Our target is Abl interactor 1, an adaptor protein involved in regulating the actin cytoskeleton. The site is a long, largely hydrophobic face formed by its helices, with polar and charged side chains along the edges.

Here is the target sequence: MAELQMLLDEEIPAGKRALVESYQNLTRVADYCENNYVQAEDKRKALEETKAYTTQSLASVAYQINALANNVLQLLDIQASQLRRMESSINHISQVRAALTARSP

And here is our starting design, a helical minibinder of 89 residues: MKIFELLLKFVEAGRKLISKFLKVVDEVLKSKDVESKRKKLLNARKKAEEKYGDPDLIDRLPSSIFAYAEDGKIDADEIEKELDEFLEV

Backbone model:
Amino acid sequence: MAELQMLLDEEIPAGKRALVESYQNLTRVADYCENNYVQAEDKRKALEETKAYTTQSLASVAYQINALANNVLQLLDIQASQLRRMESSINHISQVRAALTARSP
Amino acid sequence: MKIFELLLKFVEAGRKLISKFLKVVDEVLKSKDVESKRKKLLNARKKAEEKYGDPDLIDRLPSSIFAYAEDGKIDADEIEKELDEFLEV
């Protein structure tokens, strides 16, 4: 119960916010790389820096995707366990009700 | 400007990846079918890891994304095609 509530209220929202922030930050990376390239005396070096920064940004996005996916998968495991317990309880209640109905006055 | 066009494609590819993944998460969270949700999310994670996973990310990126600035020529259709493959998540 506390694990489920932490996923729903804290970890999944935090992962979504991190991806939204990365969505916005991609433009800042591009702006930096453009200015660095335009101002650079060594265009080849500036291009290599651009490749590094864009690659690093995409790696960060992949890491954040992985972290959020793991949290959502964990939530799904908890929900599947809860659903299986509810199905078992419904089957037990149906058996008790059938027994009670057979004993009606 | 050639480098500006390359950087714009980078931003668009990254944003498209994030938007499509967030859409998958939202669909998974709203669906009532837990097993289908798990499979869809596992597939999305695998595709992201194959294309952007640390530490081998640079070896997995399509080399055509990086060739533009050295050649001074941009094949926007080729970039868009390869980025669309990334965004099948």

All the structures and outcomes we discuss are computed predictions about the interface, not measurements. Each mutant is compared with the parent sequence, meaning the best design so far.

We begin with I to T at position 18 and L to I at position 29, in the binder's first helix. I18 nestles among target L19, S22, Y23 and V61, while L29 grazes target I12, V72 and L75. Set against the parent sequence, this mutant is predicted to be a far weaker binder. No reliable pose emerges, perhaps because threonine is too small and polar for that hydrophobic patch.

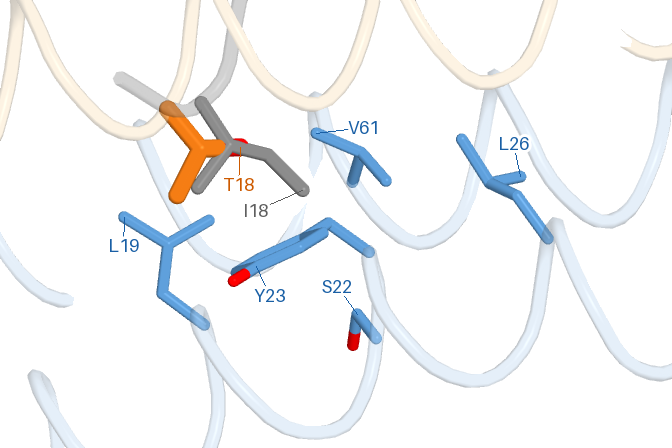
I to T at position 18, with the old side chain gray, the new one orange, and target L19, S22, Y23 and V61 blue. Each close-up shows one of several predicted models, with close polar atoms joined by dashes; the text follows the consensus of the predictions, so the two can differ.

Next come I to P at position 3 and R to P at position 15. Binder I3 touches target Y37, and R15 hydrogen-bonds to target T27 and the backbone of Y23. With these replacements, the modelled complex appears far less stable. The binder cannot be placed with confidence; proline, which lacks a backbone hydrogen-bond donor, probably disrupts the helix.

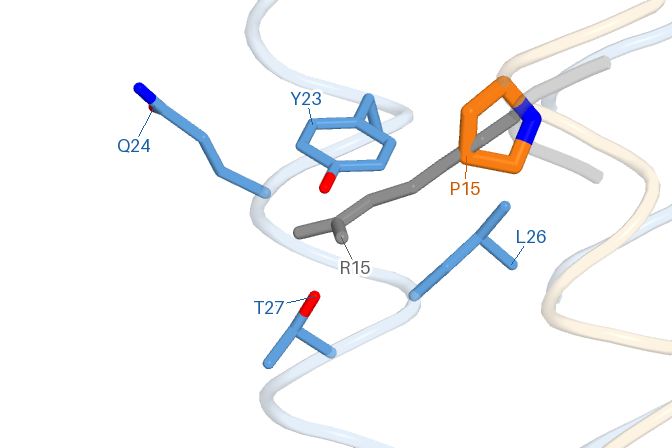
R to P at position 15, beside target Y23 and T27.

Now take G to Y at position 14 and V to W at position 34. The glycine brushes target L26 and L58, the valine target L76 and A80. The predicted effect is to weaken binding. The tyrosine meets target L58 and the tryptophan target L76 and Q79, but contacts near the binder's N-terminus rearrange, suggesting that the extra bulk is awkward to accommodate.

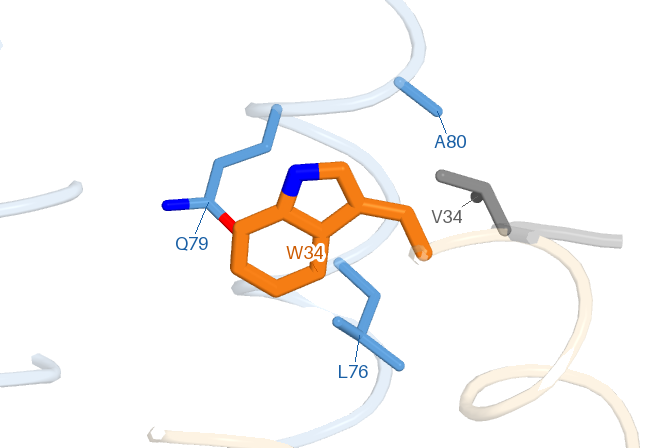
V to W at position 34, near target L76, Q79 and A80.

What about F to L at position 21 with L to R at position 22? Binder F21 spans target L19, I65, L68 and A69, and L22 rests on target K16 and L19. This is likely a major setback. There is no dependable pose, but plausibly leucine underfills the ring's space, or arginine repels target K16.

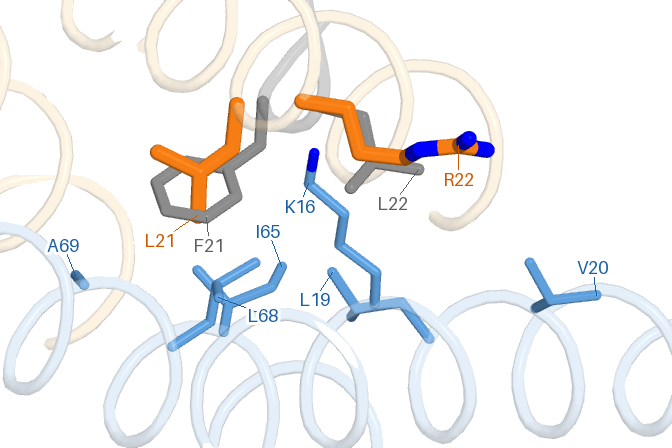
F to L at position 21 and L to R at position 22, with target K16, L19, I65 and L68.

The next mutant has S to E at position 19 and K to S at position 40. The original serine skims target Y23, and the lysine has no lasting partner. It is predicted to be a weaker binder than the parent sequence. The glutamate lies against target Y23 and hydrogen-bonds to it, so the contacts don't explain the loss.

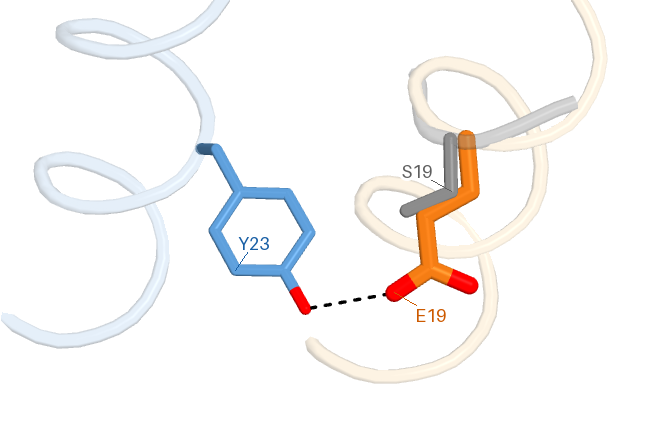
S to E at position 19, beside target Y23.

Consider I to Q at position 18 and L to Y at position 29. Again, the isoleucine sits among target L19, S22, Y23 and V61, and the leucine makes only glancing contact. The computed complex appears much less stable. No convincing pose is found. Both polar replacements at position 18 fit a need for a hydrophobic side chain, although position 29 changes each time too.

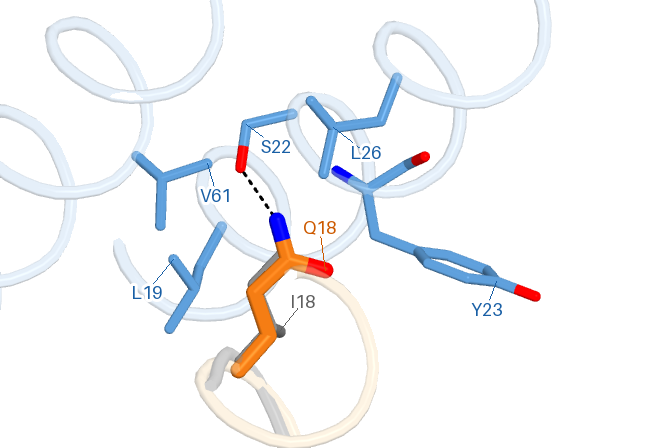
I to Q at position 18, among target L19, S22, Y23 and V61.

We turn to V to L at position 11 and Y to L at position 52. Binder V11 contacts target L26, and Y52 covers target L58 and A62. The expected effect is to weaken binding. L11 now meets target V29, A30 and T54, while L52 adds target V61. The binder's N-terminal contacts also move, so the new packing may unsettle its first helix.

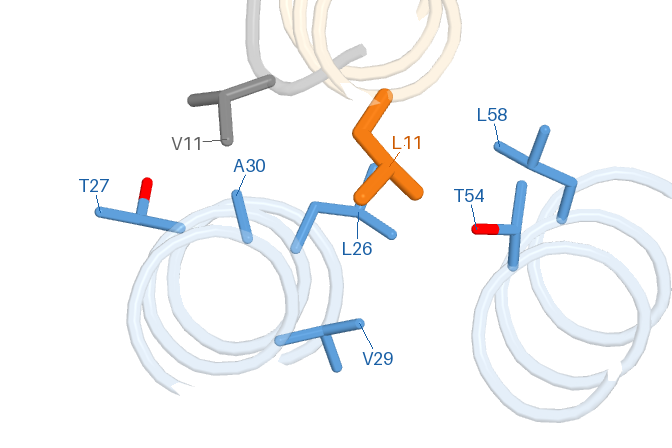
V to L at position 11, with target L26, V29, A30 and T54.

Here we have F to P at position 21 and A to G at position 48. Both original residues touch target I65, and the ring also reaches target L19, L68 and A69. The pair is likely a large step backward. No trustworthy pose results, presumably because these replacements remove hydrophobic surface and are poor helix formers.

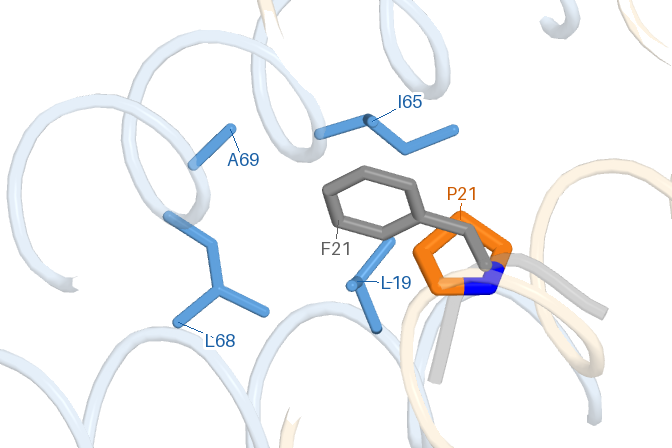
F to P at position 21, facing target L19, I65, L68 and A69.

Next are D to E at position 26 and R to Q at position 38, whose original side chains form salt bridges with target K16 and D77, respectively. This mutant is predicted to bind more weakly than the parent sequence. The glutamate keeps its bridge, while the glutamine touches target L76 and hydrogen-bonds to D77. Losing that charge pairing is a plausible cost, though it isn't tested alone.

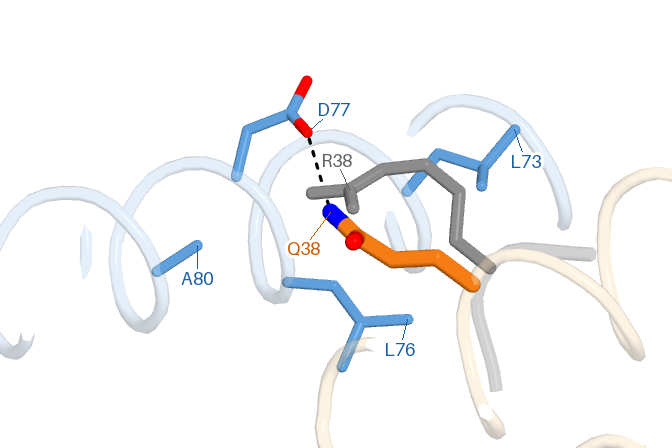
R to Q at position 38, near target L76 and D77.

In the binder's second helix, take R to N at position 45 and E to Q at position 49. The arginine lies over target N66 and A69 and hydrogen-bonds to N70; the glutamate just reaches target N66. The modelled complex appears more stable, and this mutant becomes the parent sequence. Binder N45 hydrogen-bonds to target N66, while Q49 touches that residue and bonds to the backbone of target A62. Neutral amides may suit this uncharged polar edge better than charges do.

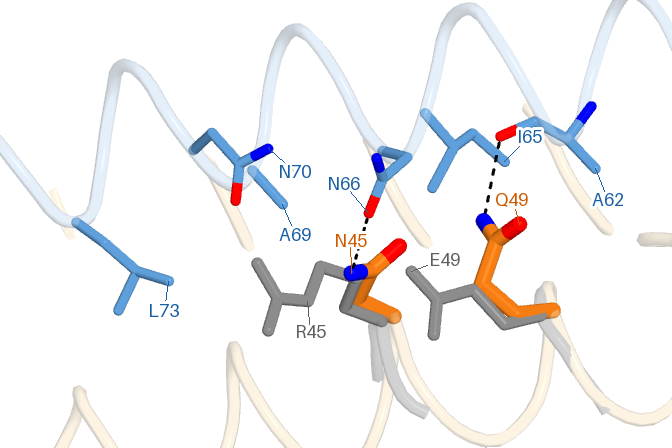
R to N at position 45 and E to Q at position 49, with target A62, N66, A69 and N70.

Now come L to V at position 42 and I to Y at position 79. The leucine leans on target L73, and the isoleucine has no consistent target contact. The predicted effect is to leave binding about as it is, so neither is kept. Valine still reaches target L73 and tyrosine stays off the interface, which probably explains the tolerance.

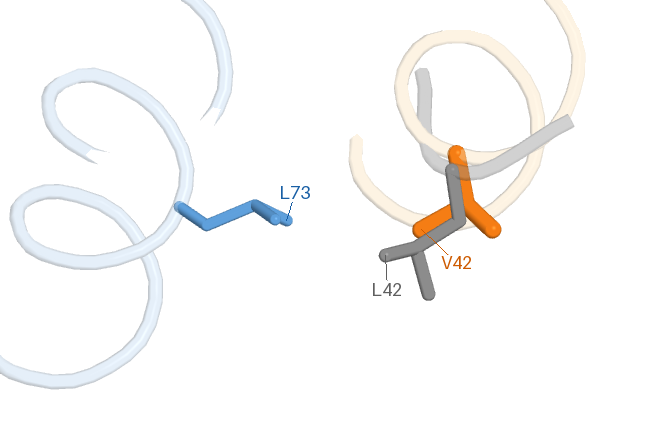
L to V at position 42, against target L73.

What about L to Q at position 17 with D to A at position 26? Binder L17 contacts target V61 and I65, and D26 pairs with target K16. This is likely a setback. Glutamine only grazes target I65 and alanine finds no partner, so lost packing, the lost salt bridge or both may be responsible.

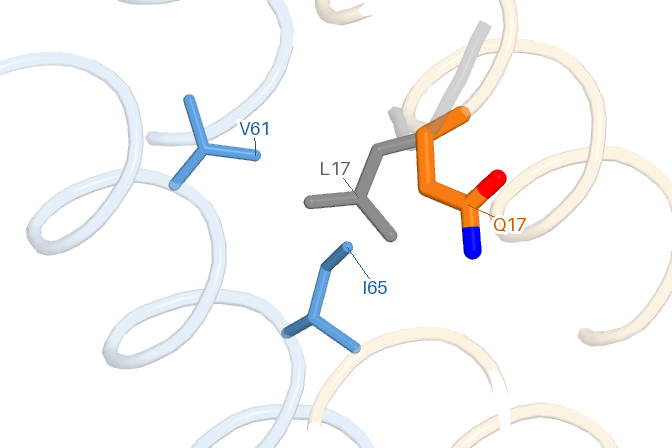
L to Q at position 17, near target V61 and I65.

Another mutant combines L to M at position 7 with N to Y at position 45. The leucine touches target A30, C33, E34 and T50; the asparagine engages target N66 and A69. Against the parent sequence, it is a weaker predicted binder. Methionine adds target T54 and tyrosine keeps the hydrogen bond, but binder Q49 stops resting on target N66. Perhaps the ring crowds its neighbor.

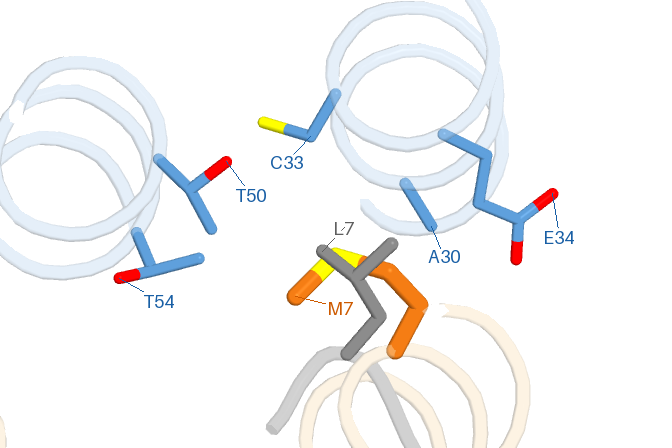
L to M at position 7, among target A30, C33, E34, T50 and T54.

Consider R to P at position 15 with L to R at position 29. In this parent sequence, R15 rests on target Y23, and L29 brushes target I12 and L75. The computed complex appears far less stable. As with the earlier prolines, there is no reliable pose. A disrupted helix is plausible, and a charge beside hydrophobic residues could add to the cost.

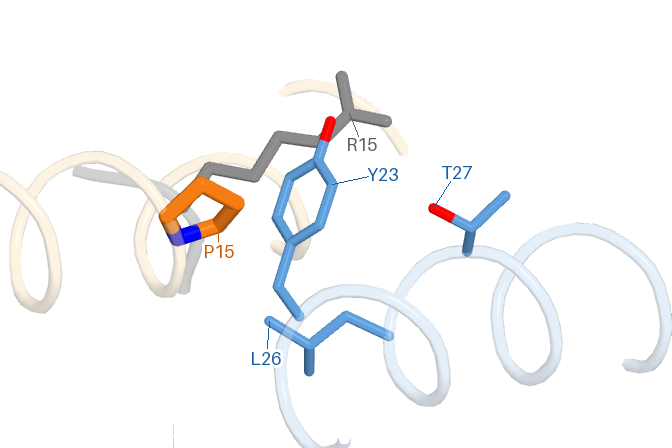
R to P at position 15, with target Y23, L26 and T27.

Then we have L to I at position 41 and P to L at position 62. Binder L41 contacts target V72 and L73, while P62, in the third helix, has no steady partner. The predicted effect is to strengthen binding, and both replacements enter the parent sequence. The pose shifts, with I41 adding target A69 and L62 settling against target K51, T54 and T55. Leucine may offer both new packing and a more regular helix, but we can't separate the two contributions.

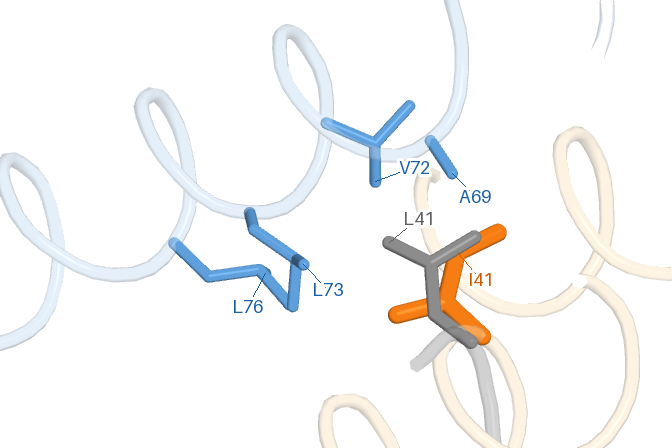
L to I at position 41, beside target A69, V72 and L73.

Next are F to Q at position 66 and A to I at position 69. Binder F66 covers target L47, T50 and K51, while the alanine makes no lasting contact. This is likely a severe setback. Glutamine hardly reaches the target, isoleucine gains no partner, and binder L62 loses target T54. The ring probably helps seat the third helix.

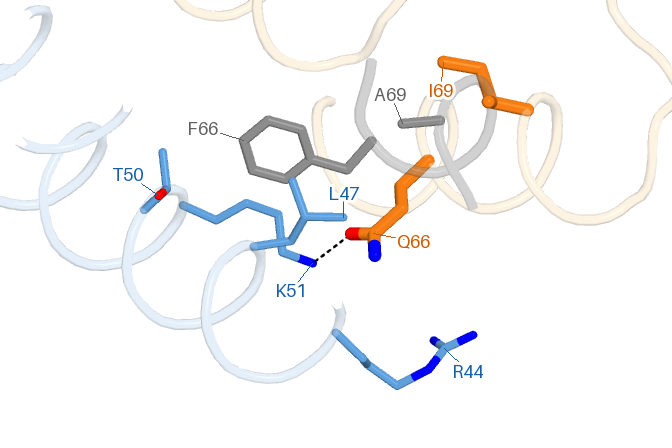
F to Q at position 66 and A to I at position 69, near target L47, T50 and K51.

Now take R to G at position 15 and L to S at position 17. Here R15 lies across target Y23, L26 and T27, hydrogen-bonding to Y23 and T27, and L17 touches target I65. This mutant is predicted to be a weaker binder than the parent sequence. Glycine only skims target Y23 and L26, and serine disengages, so both seem too small to sustain the original interactions.

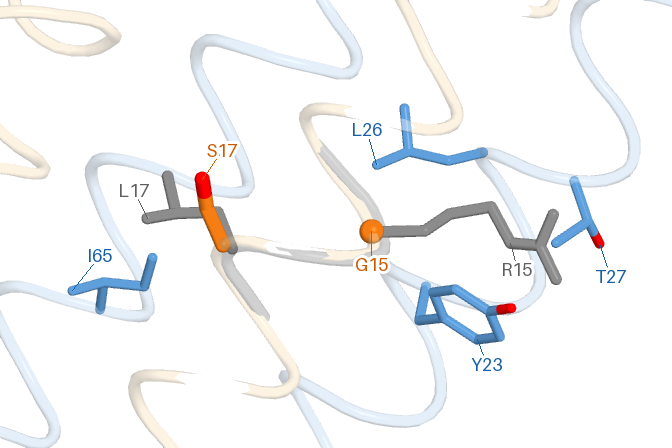
R to G at position 15 and L to S at position 17, with target Y23, T27 and I65.

Starting from those same contacts, we try R to L at position 15 and L to I at position 17. The modelled complex appears far less stable. Leucine keeps arginine's packing partners without its hydrogen bonds, and isoleucine scarcely meets target I65. Those losses may matter, but they don't explain why this pair fares worse than glycine and serine.

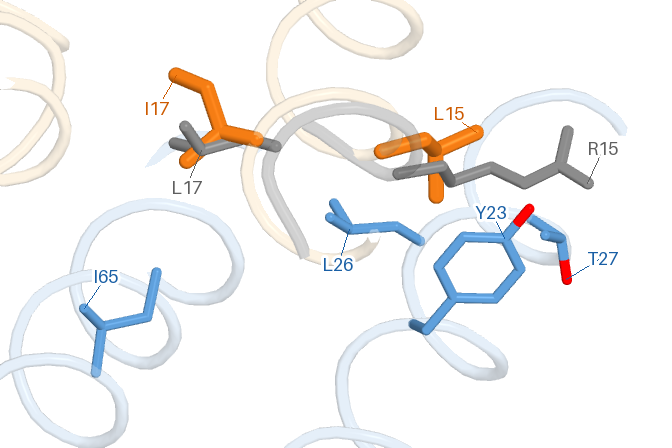
R to L at position 15 and L to I at position 17, with target Y23, T27 and I65.

We turn to F to M at position 4 and I to P at position 58. Binder F4 rests on target C33, E34 and Y37, and I58 on target T55, L58 and A59. The expected effect is to weaken binding greatly. Methionine retains only target E34, proline loses contact, and binder R15 releases target T27. Reduced packing from two helices probably loosens the wider interface.

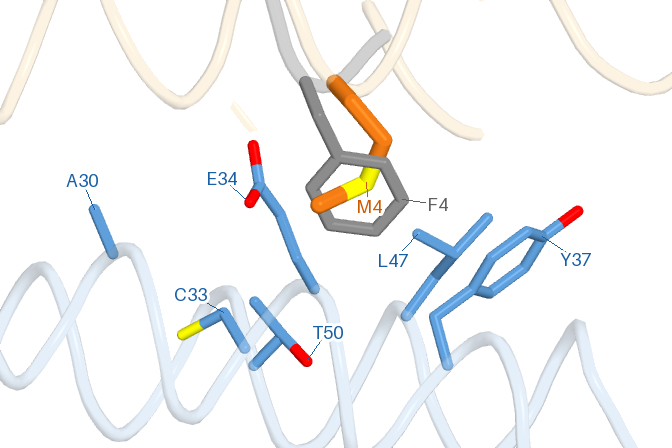
F to M at position 4, near target C33, E34 and Y37.

The best design therefore carries R to N at position 45, E to Q at position 49, L to I at position 41 and P to L at position 62. It is predicted to bind far better than the starting design, with a confidently modelled interface.

Here is its sequence: MKIFELLLKFVEAGRKLISKFLKVVDEVLKSKDVESKRKKILNANKKAQEKYGDPDLIDRLLSSIFAYAEDGKIDADEIEKELDEFLEV

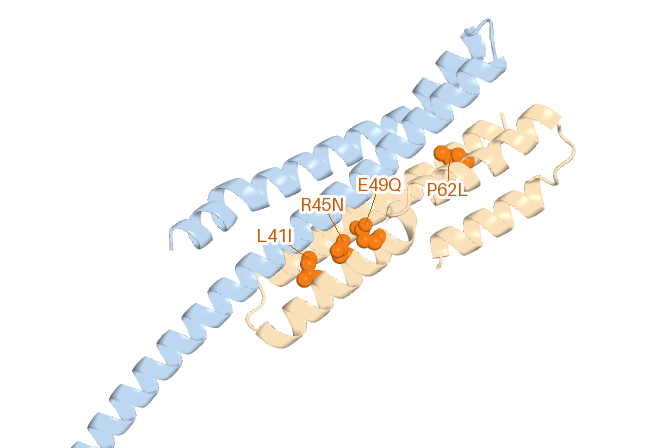
The whole final complex, with the target pale blue, the binder pale orange and side chains that differ from the start as orange spheres.

So what does this target want? Since the replacements come in pairs, each position's role is an inference. The predictions favor a long hydrophobic surface on the binder: aromatic rings at positions 4, 21 and 66, and well-fitted aliphatic side chains at 17, 18, 41, 58 and 62. Along the edges, they favor neutral amides at 45 and 49 near target N66, arginine at 15 for target Y23 and T27, an acid at 26 facing target K16, and a positive charge at 38 facing target D77. They argue against putting prolines into the contacting helices, making the hydrophobic anchors polar, or adding bulk simply to touch more of the target.